# Tuning an antibody Fv against a mycobacterial polyketide cyclase

The target is a polyketide cyclase from Mycobacteriaceae.

Target sequence: MPQVTISKDVPANPHTLWGVLSNFADVGWIPVAGQVDVHGEGVGMRRAIHGNGATPVVETLTSIDHTRMQLGYSISDNPLPVSRFEALVTVGGSDTGGSTLTWLVDYDPSGSTEADAAAARDAIEAVYEMMAGWLADAASAKGSP

Starting Fv, numbered sequentially along each chain: VH: QVQLQESGPGLVKPSETLSLTCTVSGFSISGDYSHWVRQAPGKGLEWLGVIYYRGRTNYNTPFTSRLTISVDTSKNQFSLKLSSVTAADTAVYYCARDRRGDLDHWGQGTLVTVSS VL: EIVLTQSPDFQSVTPKEKVTITCRASQSDVFFFHWYQQKPDQSPKLLIKHANQLASGIPSRFSGSGSGTDFTLTINSLEAEDAATYYCQQFNFTSVTFGQGTKLEIK

In silico complex, binder last:
């Protein structure tokens, strides 16, 4: 039952960053020209994110806690080499007055070999490093409250 | 304004290590992602690899045993080392910035010739 | 690995013509798709990002379309300065690959 943790310091106010992240219907922070289809509200809602490929990435909100600034989601039709993908993302304050953005990812690789497991972990880490940067940019554009 | 500039020796002997540095201005290297791409004379573009914010690298498969990309955030620079070079590694080497999933700024390129 | 195959490899073109370049991906797991322009002895320049968005400073005669495995770059009313080699590029979170290039020359 593989898990990976991705953590990044973000030079943005924690509440501003949480505002970007917790608006699950708004994926403007993702630099893709495709469209998003949103179904439902609150826990259980889905966002279908259309990149340039044939199949949208569908994310389902599984939990949200505004006090802890934490949300969980699962991904179906994942472009990464995984058969199961669940994430819990948390925004915290950092020592420098910015934020710490932390993902705990619980997943299964698509293949059964050690090479398949390494490929899945590497892909997750690469994507989530990029996403953390995109979220940081979006939070900076909104400015501090 | 964002600028990237490649530097390093233009001539490398076979079997030795090709070493290049990209010097960056106008943005912090620790805030963006940094790629190396090469182009053999008369040929197309070939992606070599990327270094991410915290130093994680991802290399094009044919190069995984020979390629090292590294970063020096205090100098706002990132580097490429390609070991065991042959004439097939003769190319113009480019560094490029990736902020939003695209390579929006490129260096001028530097020709590296592998010859005895 | 996703292979990108461009068509044509080379085309001699007349100013003011409409030019169409295609790029086909060998697999549908493309996530980001872009076009680059490279003039002789110059660095590549981002032309179209995310399949259909013009990059900063790119003239509106350029456009892009497509999704999945089939992508198209269009130059409406070619200009002499558009003589260049054009590359498609994909990123699927595992690797970056480029097409082999399409060279346009002015006739």
């Amino acid at each position: 039952m593989p898990q990976v943790t991705i953590s990044k310091d973000v030079p943005a106010n924690p509440h501003t960053l949480w505002g970007v992240l917790s608006n699950f219907a708004d994926v403007g922070w993702i630099p893709v020209a495709g469209q998003v289809d949103v179904h439902g509200e609150g826990v259980g809602m889905r966002r279908a994110i259309h990149g340039n490929g044939a199949t949208p990435v569908v994310e389902t909100l599984t939990s949200i806690d505004h006090t802890r600034m934490q949300l969980g989601y699962s991904i179906s039709d994942n472009p990464l080499p995984v058969s199961r993908f669940e994430a819990l993302v948390t925004v915290g304050g950092s020592d420098t007055g910015g934020s710490t953005l932390t993902w705990l990812v619980d997943y299964d690789p698509s293949g059964s070999t050690e090479a398949d497991a390494a490929a899945a972990r590497d892909a997750i880490e690469a994507v989530y490093e990029m996403m953390a940067g995109w979220l940081a940019d979006a939070a900076s554009a909104k400015g501090s409250p | 304004q964002v600028q990237l500039q490649e530097s390093g020796p233009g001539l490398v002997k076979p079997s030795e290590t090709l070493s290049l540095t990209c010097t960056v201005s106008g943005f912090s290297i620790s805030g963006d992602y940094s790629h190396w791409v090469r182009q053999a004379p008369g040929k197309g573009l070939e992606w070599l690899g990327v270094i991410y914010y915290r130093g994680r690298t991802n290399y094009n498969t044919p190069f995984t045993s020979r390629l090292t990309i590294s970063v020096d955030t205090s100098k706002n620079q990132f580097s490429l080392k390609l070991s065991s070079v042959t004439a097939a590694d003769t190319a113009v080497y480019y560094c490029a910035r990736d902020r939003r999933g695209d390579l929006d700024h490129w260096g001028q390129g530097t020709l590296v010739t592998v010859s005895s | 690995e996703i292979v990108l195959t461009q068509s044509p490899d080379f085309q001699s073109v007349t100013p003011k013509e409409k030019v169409t370049i295609t790029c086909r991906a060998s697999q549908s797991d493309v996530f980001f798709f872009h076009w680059y322009q490279q003039k002789p002895d110059q660095s590549p320049k981002l032309l179209i990002k995310h399949a259909n968005q013009l990059a900063s400073g790119i003239p509106s005669r350029f456009s892009g379309s497509g999704s999945g495995t089939d992508f198209t770059l269009t130059i409406n009313s070619l200009e002499a300065e558009d003589a260049a080699t054009y590359y498609c590029q994909q990123f699927n979170f595992t690797s970056v690959t480029f097409g082999q290039g399409t060279k346009l020359e002015i006739k």

All structures and binding outcomes here are computed predictions, not measurements.

## 1. Light-chain Asn92 to Asp

Predicted binding after this swap is about the same. Asn92, in CDR-L3, has no steady target contact, and Asp only grazes target Pro79. Elsewhere, light-chain Gln53 gains a hydrogen bond while heavy-chain Arg56 and Arg99 lose contacts. The starting design remains the parent, the sequence each new variant is built on.

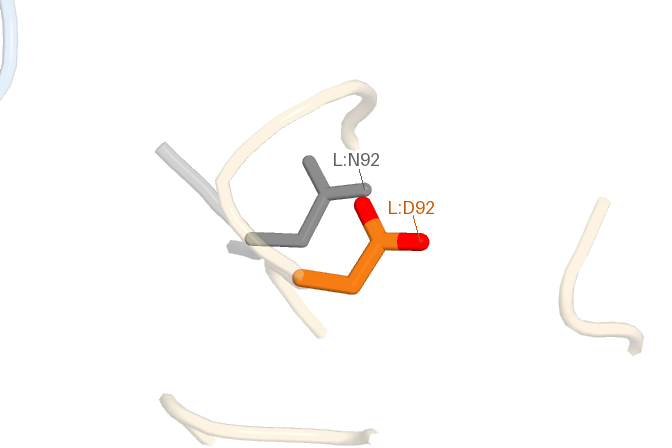
Light-chain Asn92 to Asp, with the old side chain gray and the new orange; target residues, blue in close-ups, are too distant to appear. Here and below, any dashes link polar atoms that lie close in one sampled model; a bond that most other predictions lack is treated as absent in the text.

## 2. Heavy-chain Arg56 to Tyr; light-chain Phe31 to Leu, Gln53 to Gly

Predicted affinity falls far below the parent's. The swaps remove Arg56's salt bridge to target Glu125, the Phe31 ring lying against target Val32, Gly51 and Val57, and the Gln53 side chain touching target Ala33. No reliable pose emerges, and no one swap can be blamed.

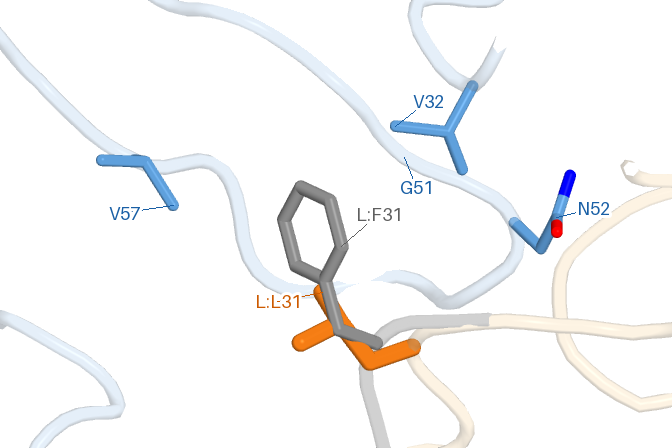
Light-chain Phe31 to Leu, with target Val32, Gly51, Asn52 and Val57.

## 3. Light-chain Phe31 to Tyr

With this swap, modelled binding is worse. The CDR-L1 residue gives up its contacts, including a backbone hydrogen bond with target Asn52, and rests against target Pro79 instead. Tyr adds only a hydroxyl, so perhaps the ring's original, largely nonpolar site accommodates that group poorly.

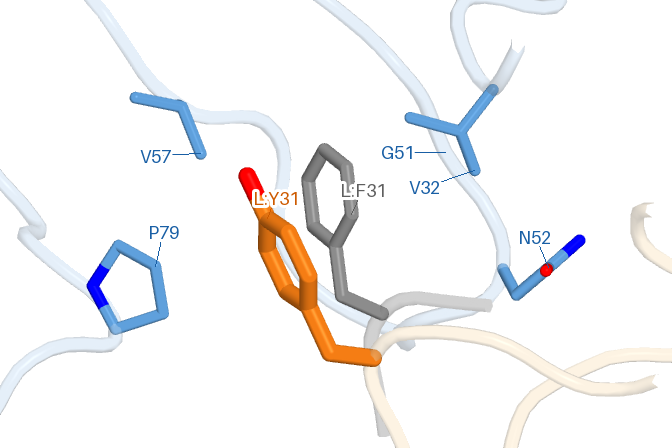
Light-chain Phe31 to Tyr, with target Val32, Gly51, Asn52, Val57 and Pro79.

## 4. Heavy-chain Gly101 to Arg; light-chain Phe32 to Tyr, Gln53 to Ser

Next to the parent, this variant is predicted to bind far worse. Gly101 originally skims target Met130 and Trp134, Phe32 leans on target Val32 and Trp134, and Gln53 meets target Ala33. A charge and a hydroxyl may suit that greasy patch badly, but there is no dependable pose to check.

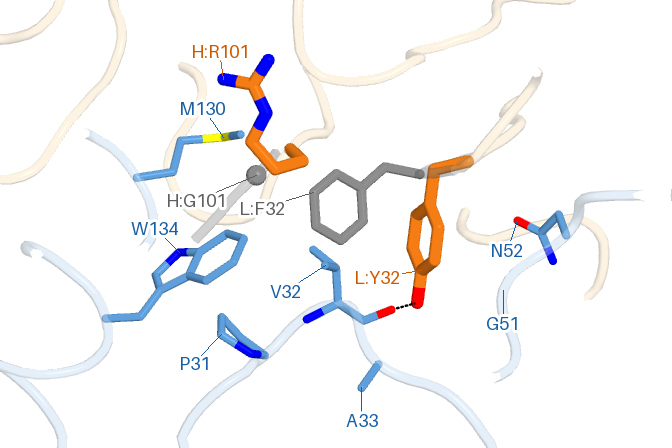
Light-chain Phe32 to Tyr and heavy-chain Gly101 to Arg, near target Val32, Met130 and Trp134.

## 5. Heavy-chain Tyr53 to Met; light-chain Phe33 to Tyr, Ala51 to Thr

If these swaps are made, binding is expected to be much poorer. In the parent, Tyr53 touches target Lys8, while Phe33 hydrogen-bonds through its backbone to target Asn52, which Ala51 brushes. Larger residues might disturb the fit around that asparagine, though the variant cannot be placed confidently.

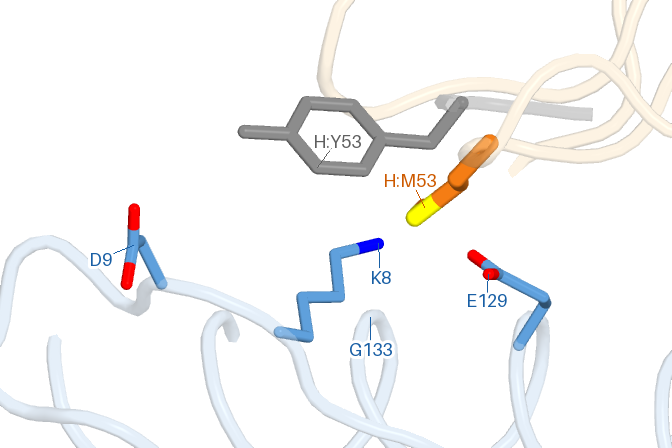
Heavy-chain Tyr53 to Met, laid onto the parent's pose, with target Lys8, Asp9, Glu129 and Gly133.

## 6. Heavy-chain Gly101 to Ala; light-chain Val30 to Ile, Phe33 to His

I'd call this set a big loser for predicted binding. Val30 and Phe33 use their backbones to hydrogen-bond with target Gly53 and Asn52, respectively. Such bonds depend on loop shape, which new side chains can alter, and Ala101 adds bulk near target Met130. With no trustworthy pose, the cause stays open.

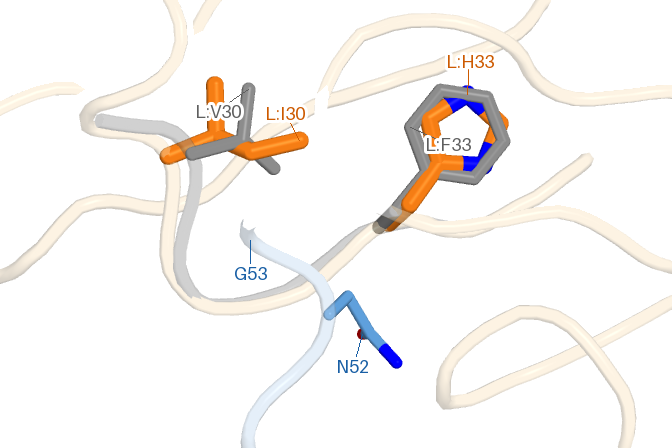
Light-chain Phe33 to His and Val30 to Ile, laid onto the parent's pose, with target Asn52 and Gly53.

## 7. Heavy-chain Tyr53 to Ala, Arg56 to Phe, Arg100 to Leu

Computed binding after these swaps is much weaker. The parent's residues touch target Lys8, Glu125 and Pro31, respectively, and the variant finds no convincing pose. Losing two positive charges near an acidic stretch of target helix is a plausible cost.

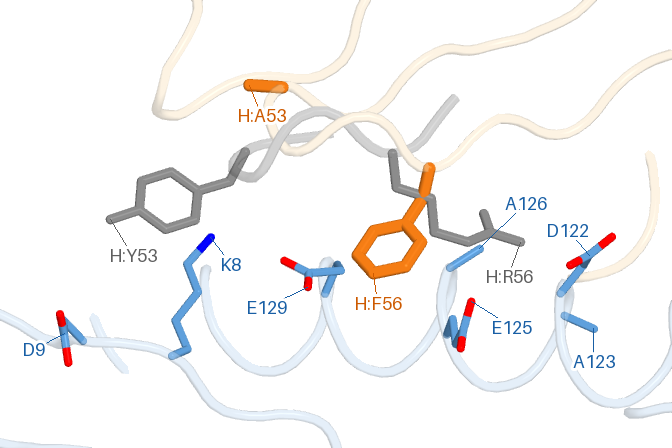
Heavy-chain Arg56 to Phe and Tyr53 to Ala, near target Lys8, Asp122, Glu125 and Ala126.

## 8. Heavy-chain Tyr53 to Glu; light-chain Phe33 to Asn, Gln53 to Trp

Predicted affinity declines sharply from the parent, still the starting design. Glu53 could repel target Glu129, Asn33 removes a ring from the residue holding target Asn52, and Trp53 adds bulk by target Ala33. These are guesses, since the new pose is uncertain.

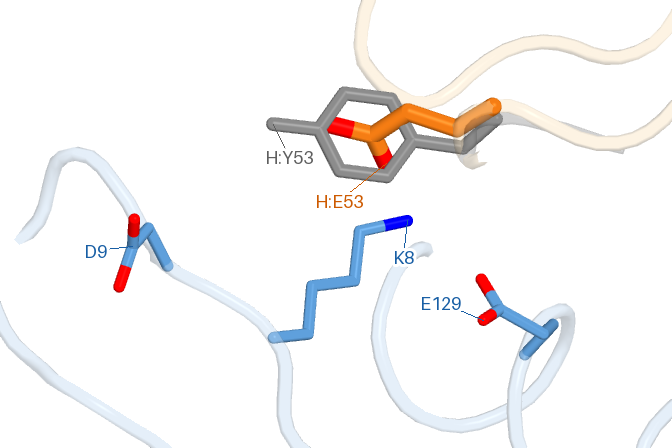
Heavy-chain Tyr53 to Glu, laid onto the parent's pose, with target Lys8, Asp9 and Glu129.

## 9. Heavy-chain Tyr52 to Arg, Tyr53 to Thr; light-chain Phe32 to Leu

With these swaps, modelled binding is far better, and this variant becomes the parent. In CDR-H2, Arg52 keeps the contact with target Ala126 and adds a salt bridge to target Asp122. Thr53 trades target Lys8 for a hydrogen bond to target Glu129. Leu32 stays on target Val32 and shifts from target Trp134 to Met130.

Heavy-chain Tyr33 and Arg54 also pick up target Glu129 and Glu125, respectively, although heavy-chain Arg56 now sits near the like-charged target Arg121. Better pairing with the acidic helix probably helps, but the swaps share the credit.

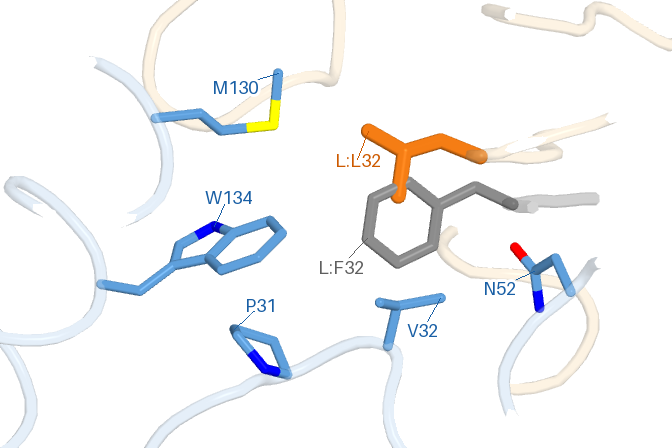
Light-chain Phe32 to Leu, near target Val32, Met130 and Trp134.

## 10. Heavy-chain Gly101 to Met

Next to the new parent, this variant is predicted to bind worse. Gly101, in CDR-H3, hardly reaches target Met130, whereas Met presses against both it and target Ala126. However, light-chain Phe91 loses target Met130, heavy-chain Arg100 loses its backbone hydrogen bond to target Trp134, and heavy-chain Arg54 loses its salt bridge. The added bulk seems to displace useful neighbours.

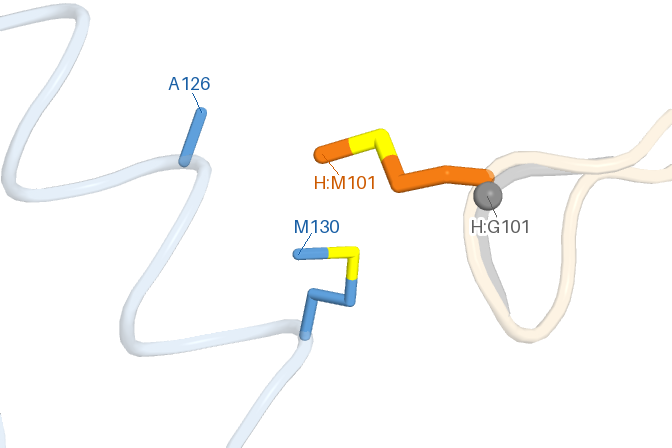
Heavy-chain Gly101 to Met, with target Ala126 and Met130.

## 11. Heavy-chain Tyr33 to Trp

If this swap is made, binding is expected to be better. Like Tyr, Trp at this CDR-H1 position hydrogen-bonds to target Glu129, but it also covers target Ala126 and Met130. The indole plausibly suits the spot by pairing a hydrogen-bond donor with a broader nonpolar face. Heavy-chain Asn58 gains a hydrogen bond to target Asp122, while heavy-chain Arg54 loses its bridge to target Glu125. This variant becomes the parent.

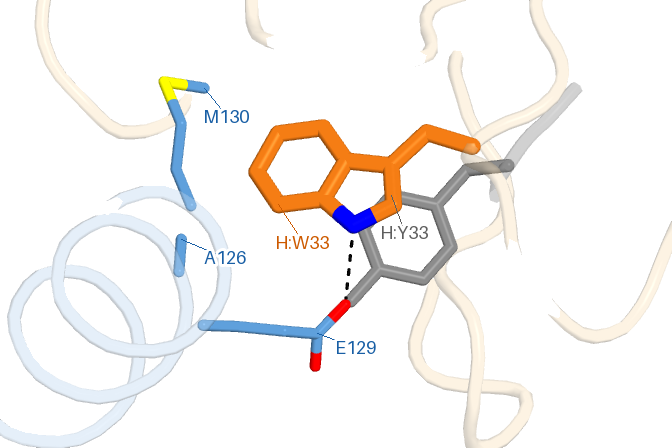
Heavy-chain Tyr33 to Trp, with target Ala126, Glu129 and Met130.

## 12. Heavy-chain Arg52 to Thr; light-chain Leu32 to Ala, Phe93 to Thr

I'd call this trio a major loss for predicted binding. Thr52 drops the salt bridge to target Asp122, and Ala32 falls short of target Val32, Met130 and Trp134. In CDR-L3, Thr93 keeps target Leu80 and Ala123 but loses Pro79 and Val127. All three shorter side chains shed contacts, so each may contribute.

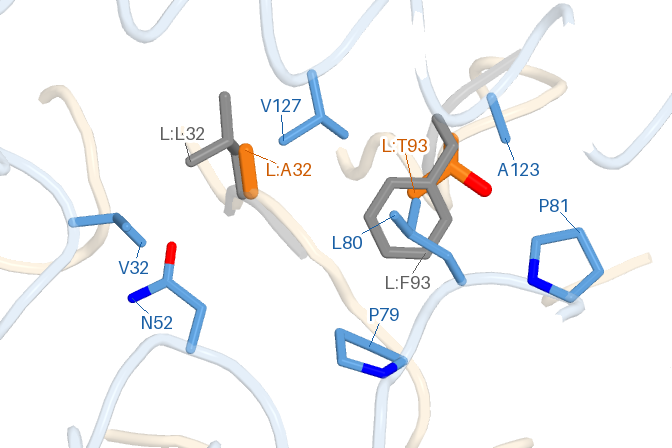
Light-chain Phe93 to Thr and Leu32 to Ala, near target Val32, Pro79, Leu80, Ala123 and Val127.

## 13. Light-chain His50 to Asn

Predicted binding after this CDR-L2 swap is essentially unchanged. Asn loses target Pro31 but retains the contact with target Val32 and the backbone hydrogen bond to target Asn52, suggesting that the ring is dispensable. The parent keeps His50.

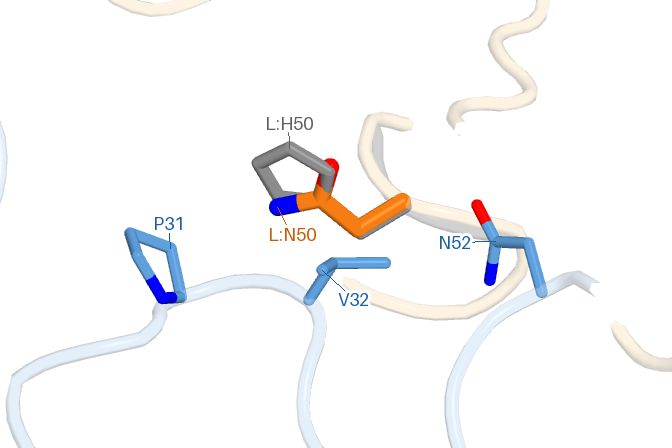
Light-chain His50 to Asn, with target Pro31, Val32 and Asn52.

## 14. Heavy-chain Thr53 to Tyr

Computed affinity shows no real departure from the parent. Restoring Tyr exchanges a hydrogen bond to target Glu129 for packing against target Lys8 and Glu129. This hints that variant 9 owes more to its other swaps, though heavy-chain Trp33 has since changed the background. Thr53 stays.

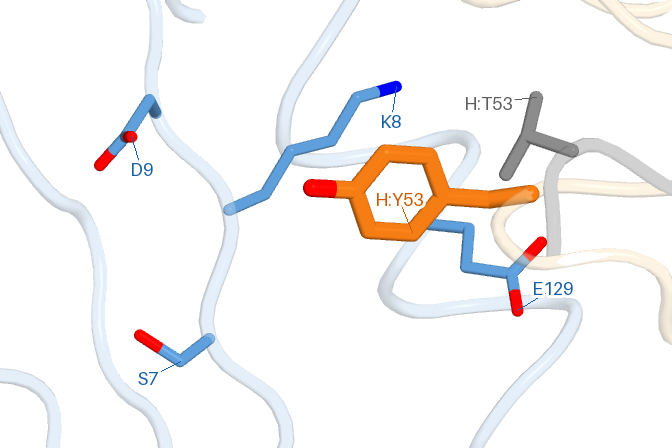
Heavy-chain Thr53 to Tyr, with target Ser7, Lys8, Asp9 and Glu129.

## 15. Heavy-chain Arg100 to Asn

With this swap, modelled binding is largely unaffected. Asn gives up target Gly133 and the salt bridge to target Asp137, but still touches target Trp134 and hydrogen-bonds to it through the backbone. Heavy-chain Arg99 also pairs with that aspartate, which may cushion the loss. Arg100 stays.

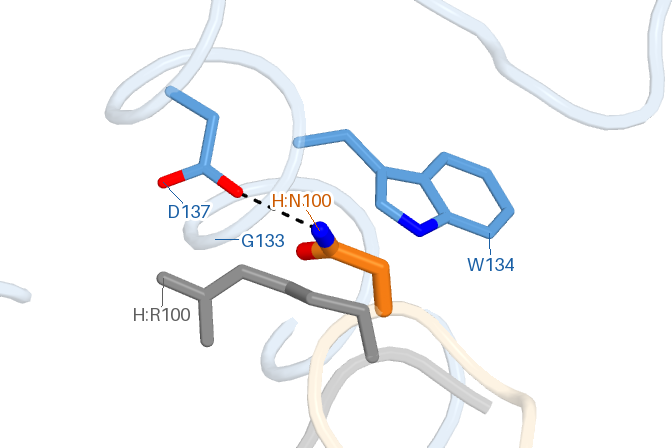
Heavy-chain Arg100 to Asn, with target Gly133, Trp134 and Asp137.

## 16. Heavy-chain Gly101 to Val; light-chain Leu32 to His, His50 to Val

Next to the parent, this variant is predicted to bind worse. Val101 gains target Pro31 and Trp134, but His32 loses target Met130, Val50 loses target Pro31, and heavy-chain Arg100 loses its hydrogen bond to target Gly133. Crowding in CDR-H3 or a polar ring on the hydrophobic patch could be responsible. The parent stands.

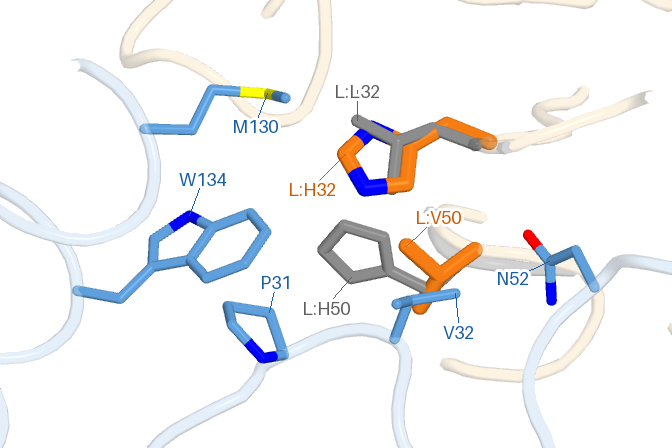
Light-chain Leu32 to His and His50 to Val, near target Pro31, Val32, Met130 and Trp134.

## What this target wants

The best design is variant 11, predicted to bind far better than the start, with a confidently modelled interface. It carries heavy-chain Tyr33 to Trp, Tyr52 to Arg and Tyr53 to Thr, plus light-chain Phe32 to Leu.

Final Fv: VH: QVQLQESGPGLVKPSETLSLTCTVSGFSISGDWSHWVRQAPGKGLEWLGVIRTRGRTNYNTPFTSRLTISVDTSKNQFSLKLSSVTAADTAVYYCARDRRGDLDHWGQGTLVTVSS VL: EIVLTQSPDFQSVTPKEKVTITCRASQSDVFLFHWYQQKPDQSPKLLIKHANQLASGIPSRFSGSGSGTDFTLTINSLEAEDAATYYCQQFNFTSVTFGQGTKLEIK

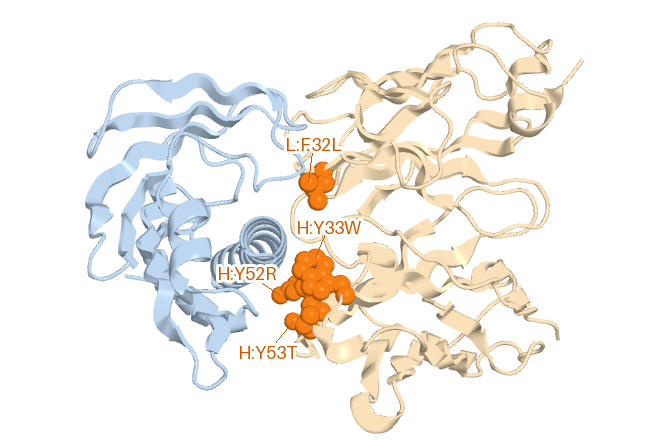
The final complex, with the target pale blue, the binder pale orange and side chains that differ from the start as orange spheres.

Along the target's Asp122, Glu125 and Glu129, the predictions favor positive charges and hydrogen-bond donors: heavy-chain Arg52, Arg56 and Trp33. Only Trp33 shows its benefit as a single swap.

Over the target's Val32, Val127, Met130 and Trp134, they favor sizeable nonpolar side chains: light-chain Phe31, Leu32, Phe91 and Phe93. In the final model, light-chain Phe31 has moved onto target Val127 and Trp134, while the light-chain backbone holds the target's Asn52 to Ala54 loop through hydrogen bonds.

The predictions tolerate, one at a time, heavy-chain Tyr53 or Asn100 and light-chain Asn50, as well as light-chain Asp92 in the starting design. They disfavor Tyr at light-chain 31 and Met at heavy-chain 101. Every combination replacing heavy-chain Gly101 or Arg56, or light-chain Phe33 or Gln53, also fares worse, so those residues are safest kept, even though the combinations cannot assign individual blame.